# Side-Chain Chemistry at an Antibody Interface with a Pyridoxamine 5'-Phosphate Oxidase-Like Protein

A surface that mixes nonpolar and charged side chains poses a chemical problem: a binder must exclude water from the former without leaving the latter buried and unpaired. The site considered here, on a pyridoxamine 5'-phosphate oxidase-like protein, is such a surface, with methionines and prolines lying among lysines and polar amides. The binder is an antibody Fv. All structures and binding outcomes described here are computed predictions, not experimental measurements.

Target sequence: MQEVLKFLTENPTFYIATVEGNKPRVRPFGFVMEYEGKLWFCTNNQKNVYKQLRENPYFEICTASPDGRWIRLRGKAVFNSTPAAKAKALEVMPSLRKMYSVDDGIFEVFYVEDGEATFCSLTGESKTIKF

Starting design: VH: QVQLVQSGAEVKKPGASVKVSCKASGYSSEDTLINWMRQAPGQGLEWMGWIALDYGLKKYADKFQGRVTFTLDTSISTAYMELSRLRSDDTAVYYCARAFVLTFANDYWGQGTLVTVSS VL: DVVMTQSPLSLPVTLGQPASISCRSSQSLLTRFPNTLLHWYLQKPGQSPQLLIYKVSNRFSGVPDRFSGSGSGTDFTLKISRVEAEDVGVYYCMQAQYMPDTFGQGTKLEIK

Predicted complex (target, then binder):
């Protein structure tokens, strides 16, 4: 899990794929944290990505580093927007306070359940971890 | 092409209100917001706040809290900024600009709306 | 509030020569993420501002490669490798890292 956190933190524009009905959807995300032994992301409950993950919680994230390596992270989104988890997210990325607060009724956080990450490179090497 | 077209210049008396419109075209509203800035004559730029185009979340700079209101009419793709209790030092060109939430960089700007407040 | 201080405030330049504009923030814009929200705008005479550089060093679409941005923490620089006549105007840096968004006071570039 720490290697996943490091890769996403160092490549912070990463793309999350979700499902709307039987159609794929994708958009950029920029926030990740470790909290209470889990990998967390955030969104806004007014956005389509939130609605899509509530209907179908399975997702995949992809991003690449400048040196030709990339990650594919898949798992199940579990929303758990407690005041403590939201406060931690705002502490980790203070620029989120431009949009969100703990009590705004809009800010949502979720962690990954059944996470599986594959690290790939153009040299053909790959490594898979589960968490 | 992305285009933001603002309403025309206005002359107001102190104590009045002004409502500036910003019609947006040529882009998706997903993950975008409209920033509002102003520029007093011969001075630099001042941020007033933003409104998110797809869900109407908004933030105001503390300086303008209580005097400024942002609204949307999504049926005509138009954002509004209303400034109340006008003072002579509110005389400025008012700009709207589009930004993405990941960067808050203002990539397209309206042409500006001159608001003159004279006693 | 984060105060953005530009220097110089007035920059006369000979056509074809390089130009450099400094922008300093009153607090560090570093985070644990490599994602510094420091942007540069040009306001040409009689026009609205236009985006030149976002996130320190990324040229916006259509911006010539003679424009470049660099810097980290509190110190940022916009460079023009060869000034052209259409580069005349007022240059602003802006931080969007911390609310409220704040602009530098502007650098007026003129052809001498």
């Amino acid at each position: 899990m720490q290697e996943v956190l490091k890769f996403l933190t160092e490549n912070p524009t990463f793309y999350i794929a979700t499902v709307e009905g039987n159609k794929p959807r994708v958009r950029p995300f920029g926030f990740v944290m470790e909290y209470e032994g889990k990998l967390w992301f955030c969104t806004n409950n007014q956005k389509n990505v939130y609605k899509q993950l509530r209907e179908n919680p399975y997702f995949e994230i992809c991003t690449a580093s400048p040196d030709g390596r990339w990650i594919r992270l898949r798992g199940k989104a579990v929303f758990n927007s407690t005041p403590a988890a939201k406060a931690k997210a705002l502490e980790v990325m203070p620029s989120l306070r431009k949009m969100y607060s703990v009590d705004d009724g809009i800010f949502e956080v979720f962690y990954v359940e059944d996470g599986e990450a594959t690290f790939c490179s153009l040299t053909g090497e790959s490594k898979t971890i589960k968490f | 092409q992305v285009q933001l077209v603002q309403s025309g210049a206005e002359v107001k008396k102190p104590g009045a209100s002004v409502k500036v419109s910003c019609k947006a075209s040529g882009y998706s509203s997903e993950d975008t917001l409209i920033n509002w800035m102003r520029q007093a004559p011969g001075q630099g730029l001042e941020w007033m706040g933003w409104i998110a185009l797809d869900y109407g979340l908004k933030k105001y700079a503390d300086k303008f809290q209580g005097r400024v209101t942002f609204t949307l009419d999504t049926s005509i793709s138009t954002a509004y900024m209303e400034l109340s209790r006008l003072r002579s030092d509110d005389t400025a060109v008012y700009y709207c600009a589009r930004a993405f939430v990941l960067t808050f960089a203002n990539d397209y700007w309206g042409q500006g709306t001159l608001v003159t407040v004279s006693s | 509030d984060v105060v953005m201080t530009q220097s110089p405030l007035s920059l006369p330049v000979t056509l074809g020569q390089p130009a450099s504009i400094s922008c300093r923030s009153s607090q560090s814009l570093l985070t644990r993420f490599p994602n510094t929200l420091l942007h540069w705008y040009l306001q040409k005479p009689g026009q609205s501002p236009q985006l030149l550089i976002y996130k320190v060093s990324n040229r916006f679409s259509g911006v010539p490669d003679r424009f470049s941005g660099s810097g980290s923490g509190t110190d940022f620089t916009l460079k023009i490798s060869r000034v052209e006549a259409e580069d005349v105007g007022v240059y602003y840096c802006m931080q969007a890292q911390y609310m409220p968004d704040t602009f530098g006071q502007g650098t007026k570039l003129e052809i001498k």

Residues are numbered sequentially along each chain, not by an antibody convention. At the start, the heavy-chain loops face target Pro28, Phe29, Asn44, Gln46, Lys47 and Met99. The light-chain loops cover the regions around target Pro12 and Val92, and both chains meet target Lys98.

1. The first step is light-chain R32G+M99L. Arg32, in CDR-L1, rests against target Val92, and light-chain Met99, in CDR-L3, against target Lys98. Predicted binding by this variant resembles that of the starting design, which is retained. Gly32 only grazes target Thr9 and Val92, Leu99 preserves the lysine contact, and light-chain Pro34 loses its packing against target Glu10. Neither original side chain appears essential, although opposing effects could be cancelling.

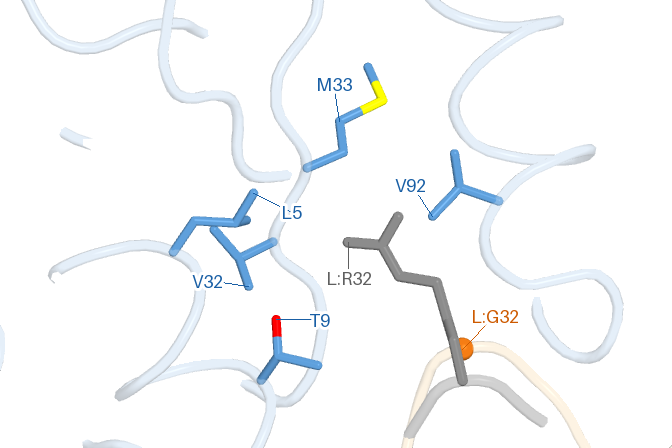
Light-chain R32G is shown near target Thr9, Val32 and Val92, with the old side chain in gray, the new one in orange and target residues in blue. Each close-up shows one of several predicted models, with close polar atoms joined by dashes; the text counts only contacts that most of the models share.

2. Light-chain Q97M replaces a CDR-L3 glutamine that lightly brushes target Ser95 and Lys98. With the starting design as the baseline, the substitution raises predicted affinity, and it is carried forward. Met97 makes similarly faint contacts, now extending to target Pro94, while light-chain Met99 eases away from target Lys98. A less polar side chain may suit the edge of this helix, but the contacts do not clearly explain the gain.

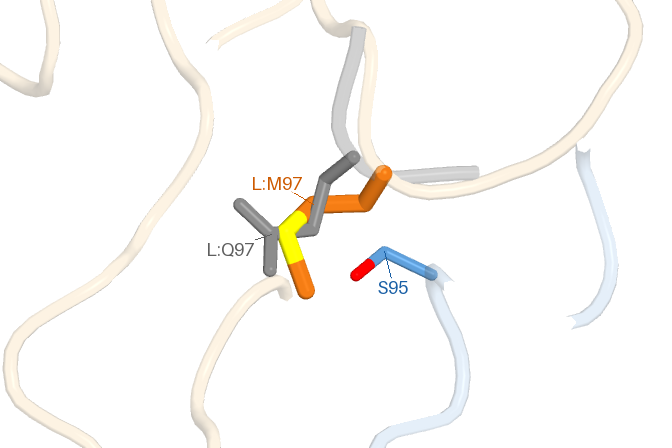
Light-chain Q97M is shown beside target Ser95.

3. Light-chain D101N converts the CDR-L3 aspartate that forms a salt bridge with target Lys98 into its amide. Following this change, the target is expected to be bound far more weakly than by the best design so far, and Asp101 stays. The variant cannot be placed reliably, so its contacts are unknown. Because the two side chains are nearly the same size, the loss of negative charge opposite the lysine is the likely cause.

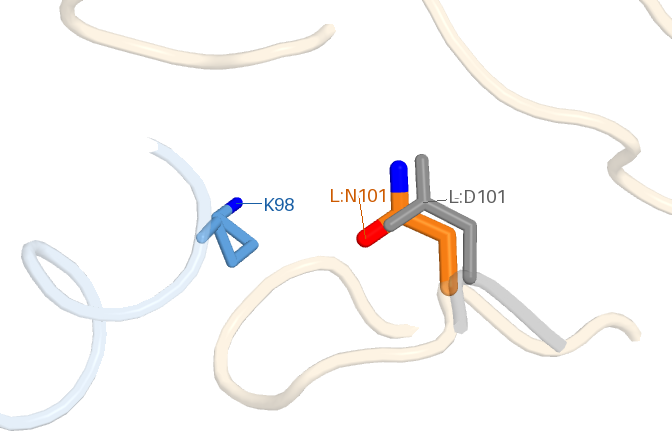
Light-chain D101N is shown with target Lys98.

4. Heavy-chain D31G+Y55T alters Asp31 in CDR-H1, which pairs with target Lys47, and Tyr55 in CDR-H2, which lies against target Gln46 and Lys47. The modelled effect is to leave binding about as it is, and the pair is not adopted. Gly31 scarcely reaches the lysine, and Thr55 packs against the glutamine. Heavy-chain Glu30 and Asp54 gain salt bridges to target Arg27 and Lys47, respectively, while light-chain Tyr98 slips off target Pro94. The new ion pairs may offset the losses.

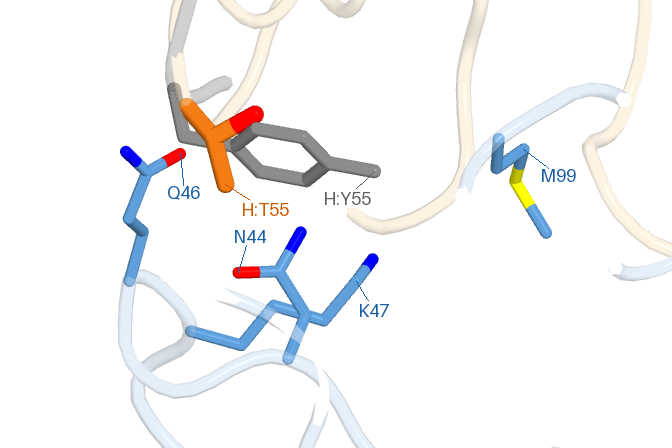
Heavy-chain Y55T is shown with target Asn44, Gln46 and Lys47.

5. Heavy-chain V101F+light-chain M99G changes both CDR3 loops. Val101 packs against target Met99, whereas the light-chain methionine now only skims target Lys98. Grafting the pair onto the best design so far improves its predicted grip, and both substitutions are kept. Phe101 makes glancing contact with target Pro28 and Lys47, and Gly99 remains marginal to the lysine. These sparse contacts do not account for the improvement, and neither substitution can be credited alone.

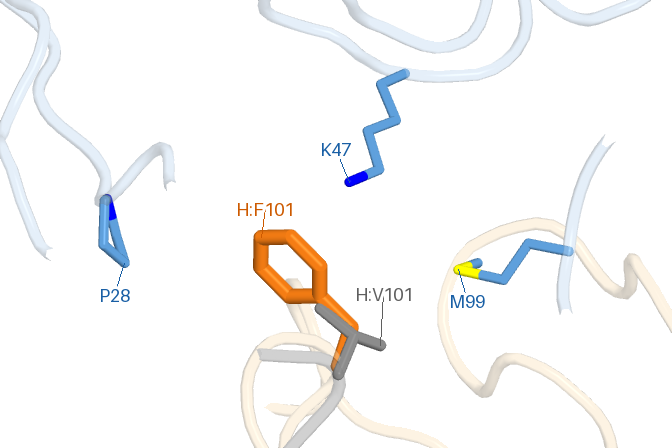
Heavy-chain V101F is shown among target Pro28, Lys47 and Met99.

6. Heavy-chain L102V shortens the CDR-H3 leucine that sits on Pro28 and Phe29 in a target strand. Computed binding by this variant trails far behind that of the best design so far, and the leucine is retained. Val102 has no persistent contact with the target. Valine is also nonpolar, which suggests that hydrophobicity is insufficient here without the reach and shape of leucine.

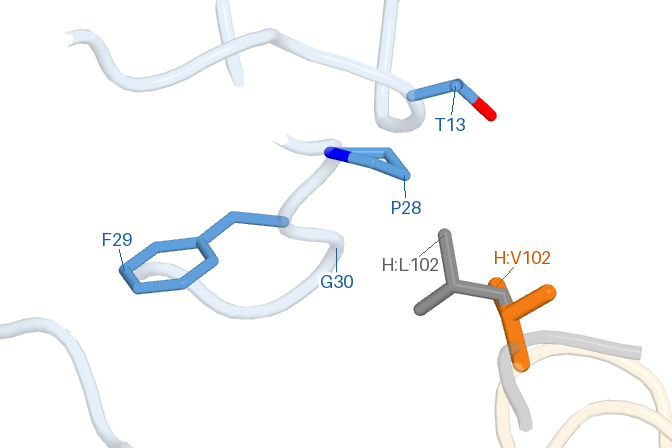
Heavy-chain L102V is shown with target Pro28, Phe29 and Gly30.

7. Heavy-chain W50Y+light-chain P34T replaces a CDR-H2 tryptophan lying against target Met99 and a CDR-L1 proline lying against target Glu10 and Pro12. Relative to the best design so far, the pair lowers predicted affinity and is set aside. Tyr50 and Thr34 instead form hydrogen bonds to the target backbone at Lys98 and Glu10, respectively. Heavy-chain Tyr55 also gains packing against target Asn44, and light-chain Asn35 against target Pro12. Since hydroxyl groups must shed water to form such bonds, they may not repay the packing lost at one or both substituted positions.

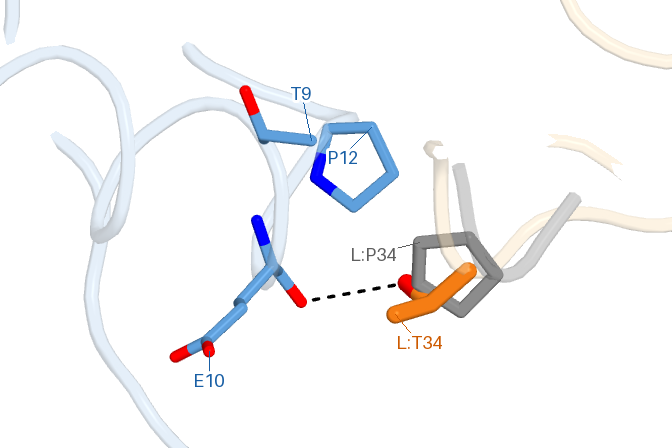
Light-chain P34T is shown beside target Thr9, Glu10 and Pro12.

8. Heavy-chain D31Q puts a longer, neutral amide in place of the aspartate paired with target Lys47. After this substitution, the target is expected to be bound less well than by the best design so far, so Asp31 remains. Gln31 only brushes target Arg27, Pro28 and Lys47, and heavy-chain Leu102 loses its packing against target Pro28. The missing salt bridge and the disturbed leucine plausibly both contribute.

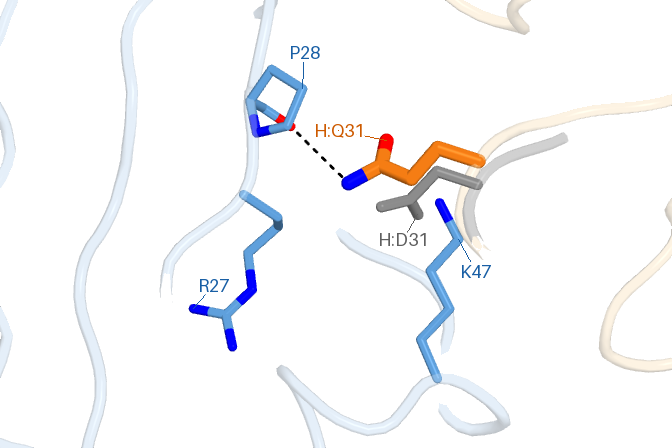
Heavy-chain D31Q is shown with target Arg27, Pro28 and Lys47.

9. Light-chain R32T+Y98N changes the arginine resting on target Val92 and the CDR-L3 tyrosine resting on target Pro94. What the pair does to modelled binding is weaken it, and it is dropped. Thr32 hydrogen-bonds to the backbone of target Val92, but Asn98 hardly reaches the proline, and the backbone hydrogen bond from light-chain Ala96 to target Lys98 disappears. Aromatic rings pack well against proline, so removing the tyrosine may be costly, although this step does not isolate it.

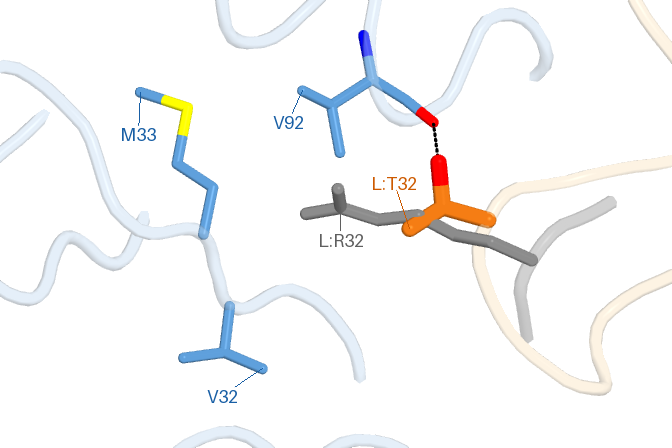
Light-chain R32T is shown near target Val32, Met33 and Val92.

10. Heavy-chain L102P returns to the leucine that covers target Pro28 and Phe29. Introducing proline into the best design so far greatly loosens its predicted grip, and the substitution is discarded. Like valine, Pro102 keeps no stable contact with the target. Its ring may also distort the loop backbone, but failure to reach the strand is the simplest explanation common to both replacements.

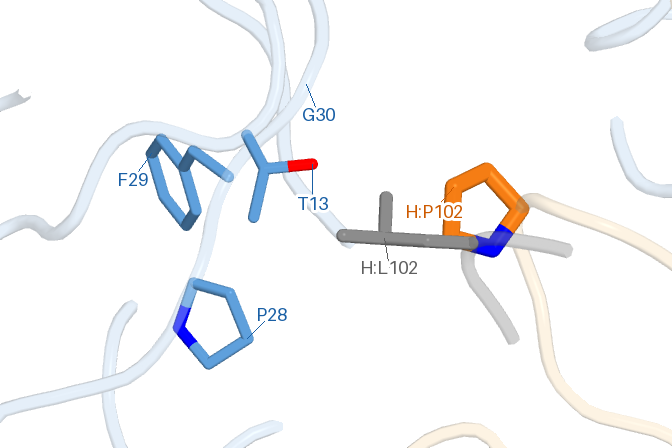
Heavy-chain L102P is shown with target Pro28, Phe29 and Gly30.

11. Heavy-chain Y55T, now made alone, removes the ring lying against target Gln46 and Lys47. Predicted binding by this variant surpasses that of the best design so far, and the substitution is carried forward. Thr55 keeps the glutamine contact, while heavy-chain Asp54 gains a salt bridge to target Lys47. The smaller side chain probably gives that aspartate access to the lysine. In step 4, removal of heavy-chain Asp31 may have masked this benefit, although the background design also differs.

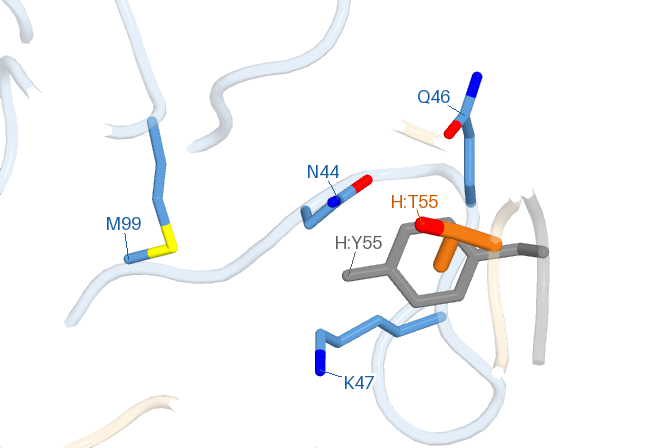
Heavy-chain Y55T is shown beside target Asn44, Gln46 and Lys47.

12. Light-chain R32F+Y98R again replaces the residues that pack against target Val92 and Pro94. With the best design so far as the baseline, the pair sharply lowers computed affinity and is rejected. Phe32 merely grazes target Val92, and Arg98 grazes target Lys98. Light-chain Pro34 shifts from target Glu10 and Pro12 to Thr9. Lost packing and a positive charge near the lysine are both plausible penalties, but their shares cannot be separated.

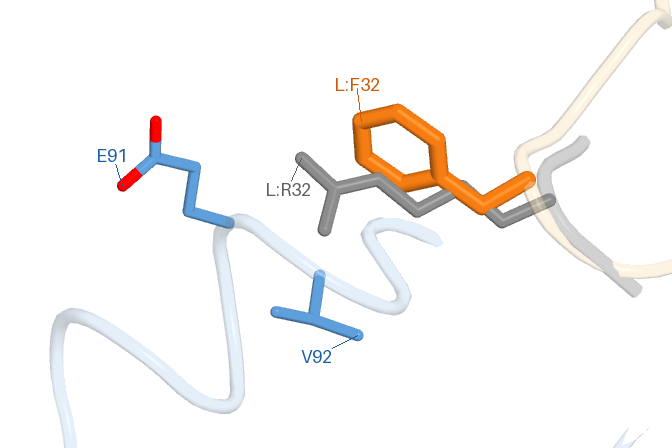
Light-chain R32F is shown with target Glu91 and Val92.

13. Light-chain L37F enlarges a CDR-L1 leucine that has no consistent contact with the target. Following this change, the target is predicted to be held less tightly than by the best design so far, and Leu37 stays. Phe37 makes only slight contact with target Ser95. The contacts do not explain the decline, though the ring might crowd neighbouring antibody residues.

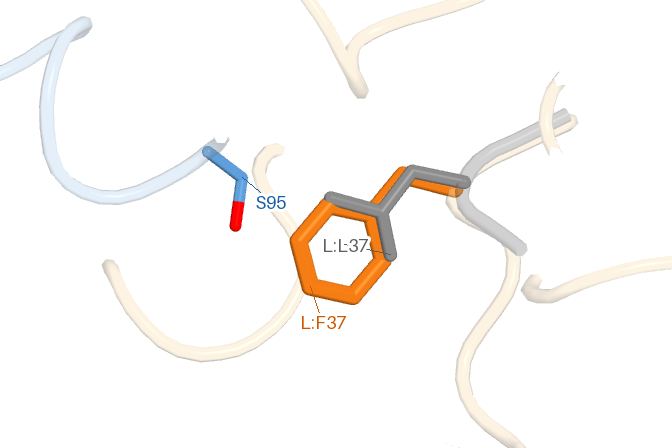
Light-chain L37F is shown near target Ser95.

14. Heavy-chain K59W exchanges a flexible CDR-H2 lysine, packed against target Met99, for a rigid indole. Its computed effect is to weaken binding, so the lysine is kept. Trp59 lies against target Arg97 and Lys98 instead of the methionine, and heavy-chain Leu102 adds contact with target Gly30. The new packing apparently fails to make up for what the lysine provides beside target Met99.

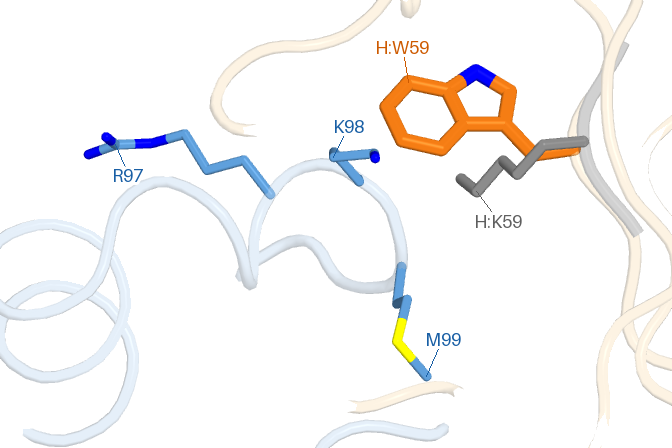
Heavy-chain K59W is shown with target Arg97, Lys98 and Met99.

15. Heavy-chain T55D places a carboxylate where threonine touches target Gln46. Grafting it onto the best design so far loosens the predicted grip, and Thr55 is retained. Asp55 keeps the glutamine contact, hydrogen-bonds to target Asn44 and forms a salt bridge with target Lys47, but heavy-chain Asp31 loses its own bridge to that lysine. One ion pair thus seems to displace another, while an extra charge next to heavy-chain Asp54 may add repulsion and a desolvation cost.

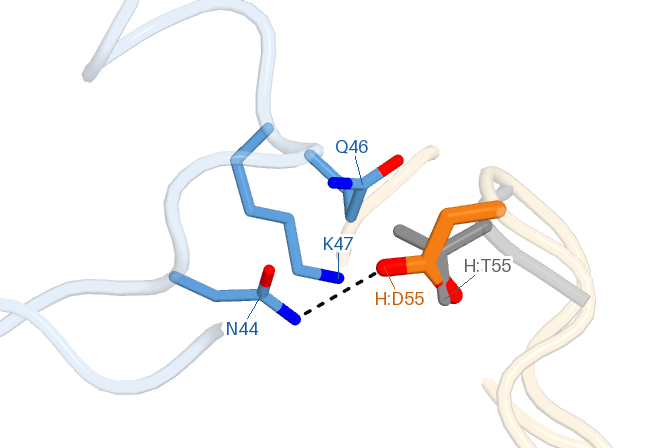
Heavy-chain T55D is shown among target Asn44, Gln46 and Lys47.

16. Light-chain P34W replaces the proline that fits against target Glu10 and Pro12. Modelled binding by this variant falls short of that of the best design so far, and the proline stays. Trp34 retains only the glutamate contact. Light-chain Phe33 gains packing against target Val32, while light-chain Arg32 loses it against target Val92. Together with step 7, this suggests that the compact proline ring helps CDR-L1 conform to this surface.

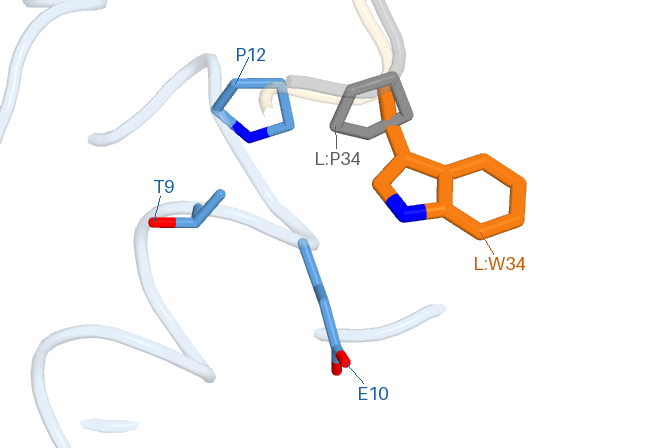
Light-chain P34W is shown beside target Thr9, Glu10 and Pro12.

The best design overall is that of step 11, carrying heavy-chain Y55T+V101F and light-chain Q97M+M99G. It is predicted to bind far better than the starting design, and its interface is modelled with confidence. In this final model, heavy-chain Phe101 lies against target Met99, and heavy-chain Phe100 against target Pro28.

Final design: VH: QVQLVQSGAEVKKPGASVKVSCKASGYSSEDTLINWMRQAPGQGLEWMGWIALDTGLKKYADKFQGRVTFTLDTSISTAYMELSRLRSDDTAVYYCARAFFLTFANDYWGQGTLVTVSS VL: DVVMTQSPLSLPVTLGQPASISCRSSQSLLTRFPNTLLHWYLQKPGQSPQLLIYKVSNRFSGVPDRFSGSGSGTDFTLKISRVEAEDVGVYYCMQAMYGPDTFGQGTKLEIK

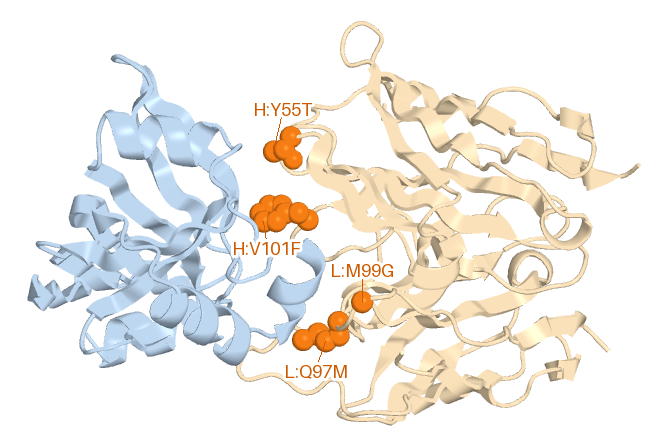
The whole final complex is shown with the target in pale blue, the binder in pale orange and the side chains that differ from the start as orange spheres.

The predictions most clearly favor a nonpolar side chain with the reach of heavy-chain Leu102 over target Pro28 and Phe29, and a carboxylate at light-chain position 101 opposite target Lys98. At target Lys47, they favor heavy-chain Asp31 and Asp54 together, with a small, neutral residue such as threonine at position 55.

Around these positions, the preferred design relies on packing. Heavy-chain Trp50, Lys59, Phe101 and Phe104 surround target Met99. Light-chain Phe33 covers target Thr9, Val92 and Met93, while light-chain Pro34 and Tyr98 meet target Pro12 and Pro94, respectively. Methionine is favored over glutamine at light-chain position 97, whereas heavy-chain Phe101 and light-chain Gly99 are supported only as a pair.

The predictions disfavor shortening heavy-chain Leu102, neutralizing the aspartates that meet the target lysines, and adding another acid beside target Lys47. They also weigh against bulky aromatics at heavy-chain position 59 and light-chain positions 34 and 37, and against trading well-fitted packing for new hydrogen bonds.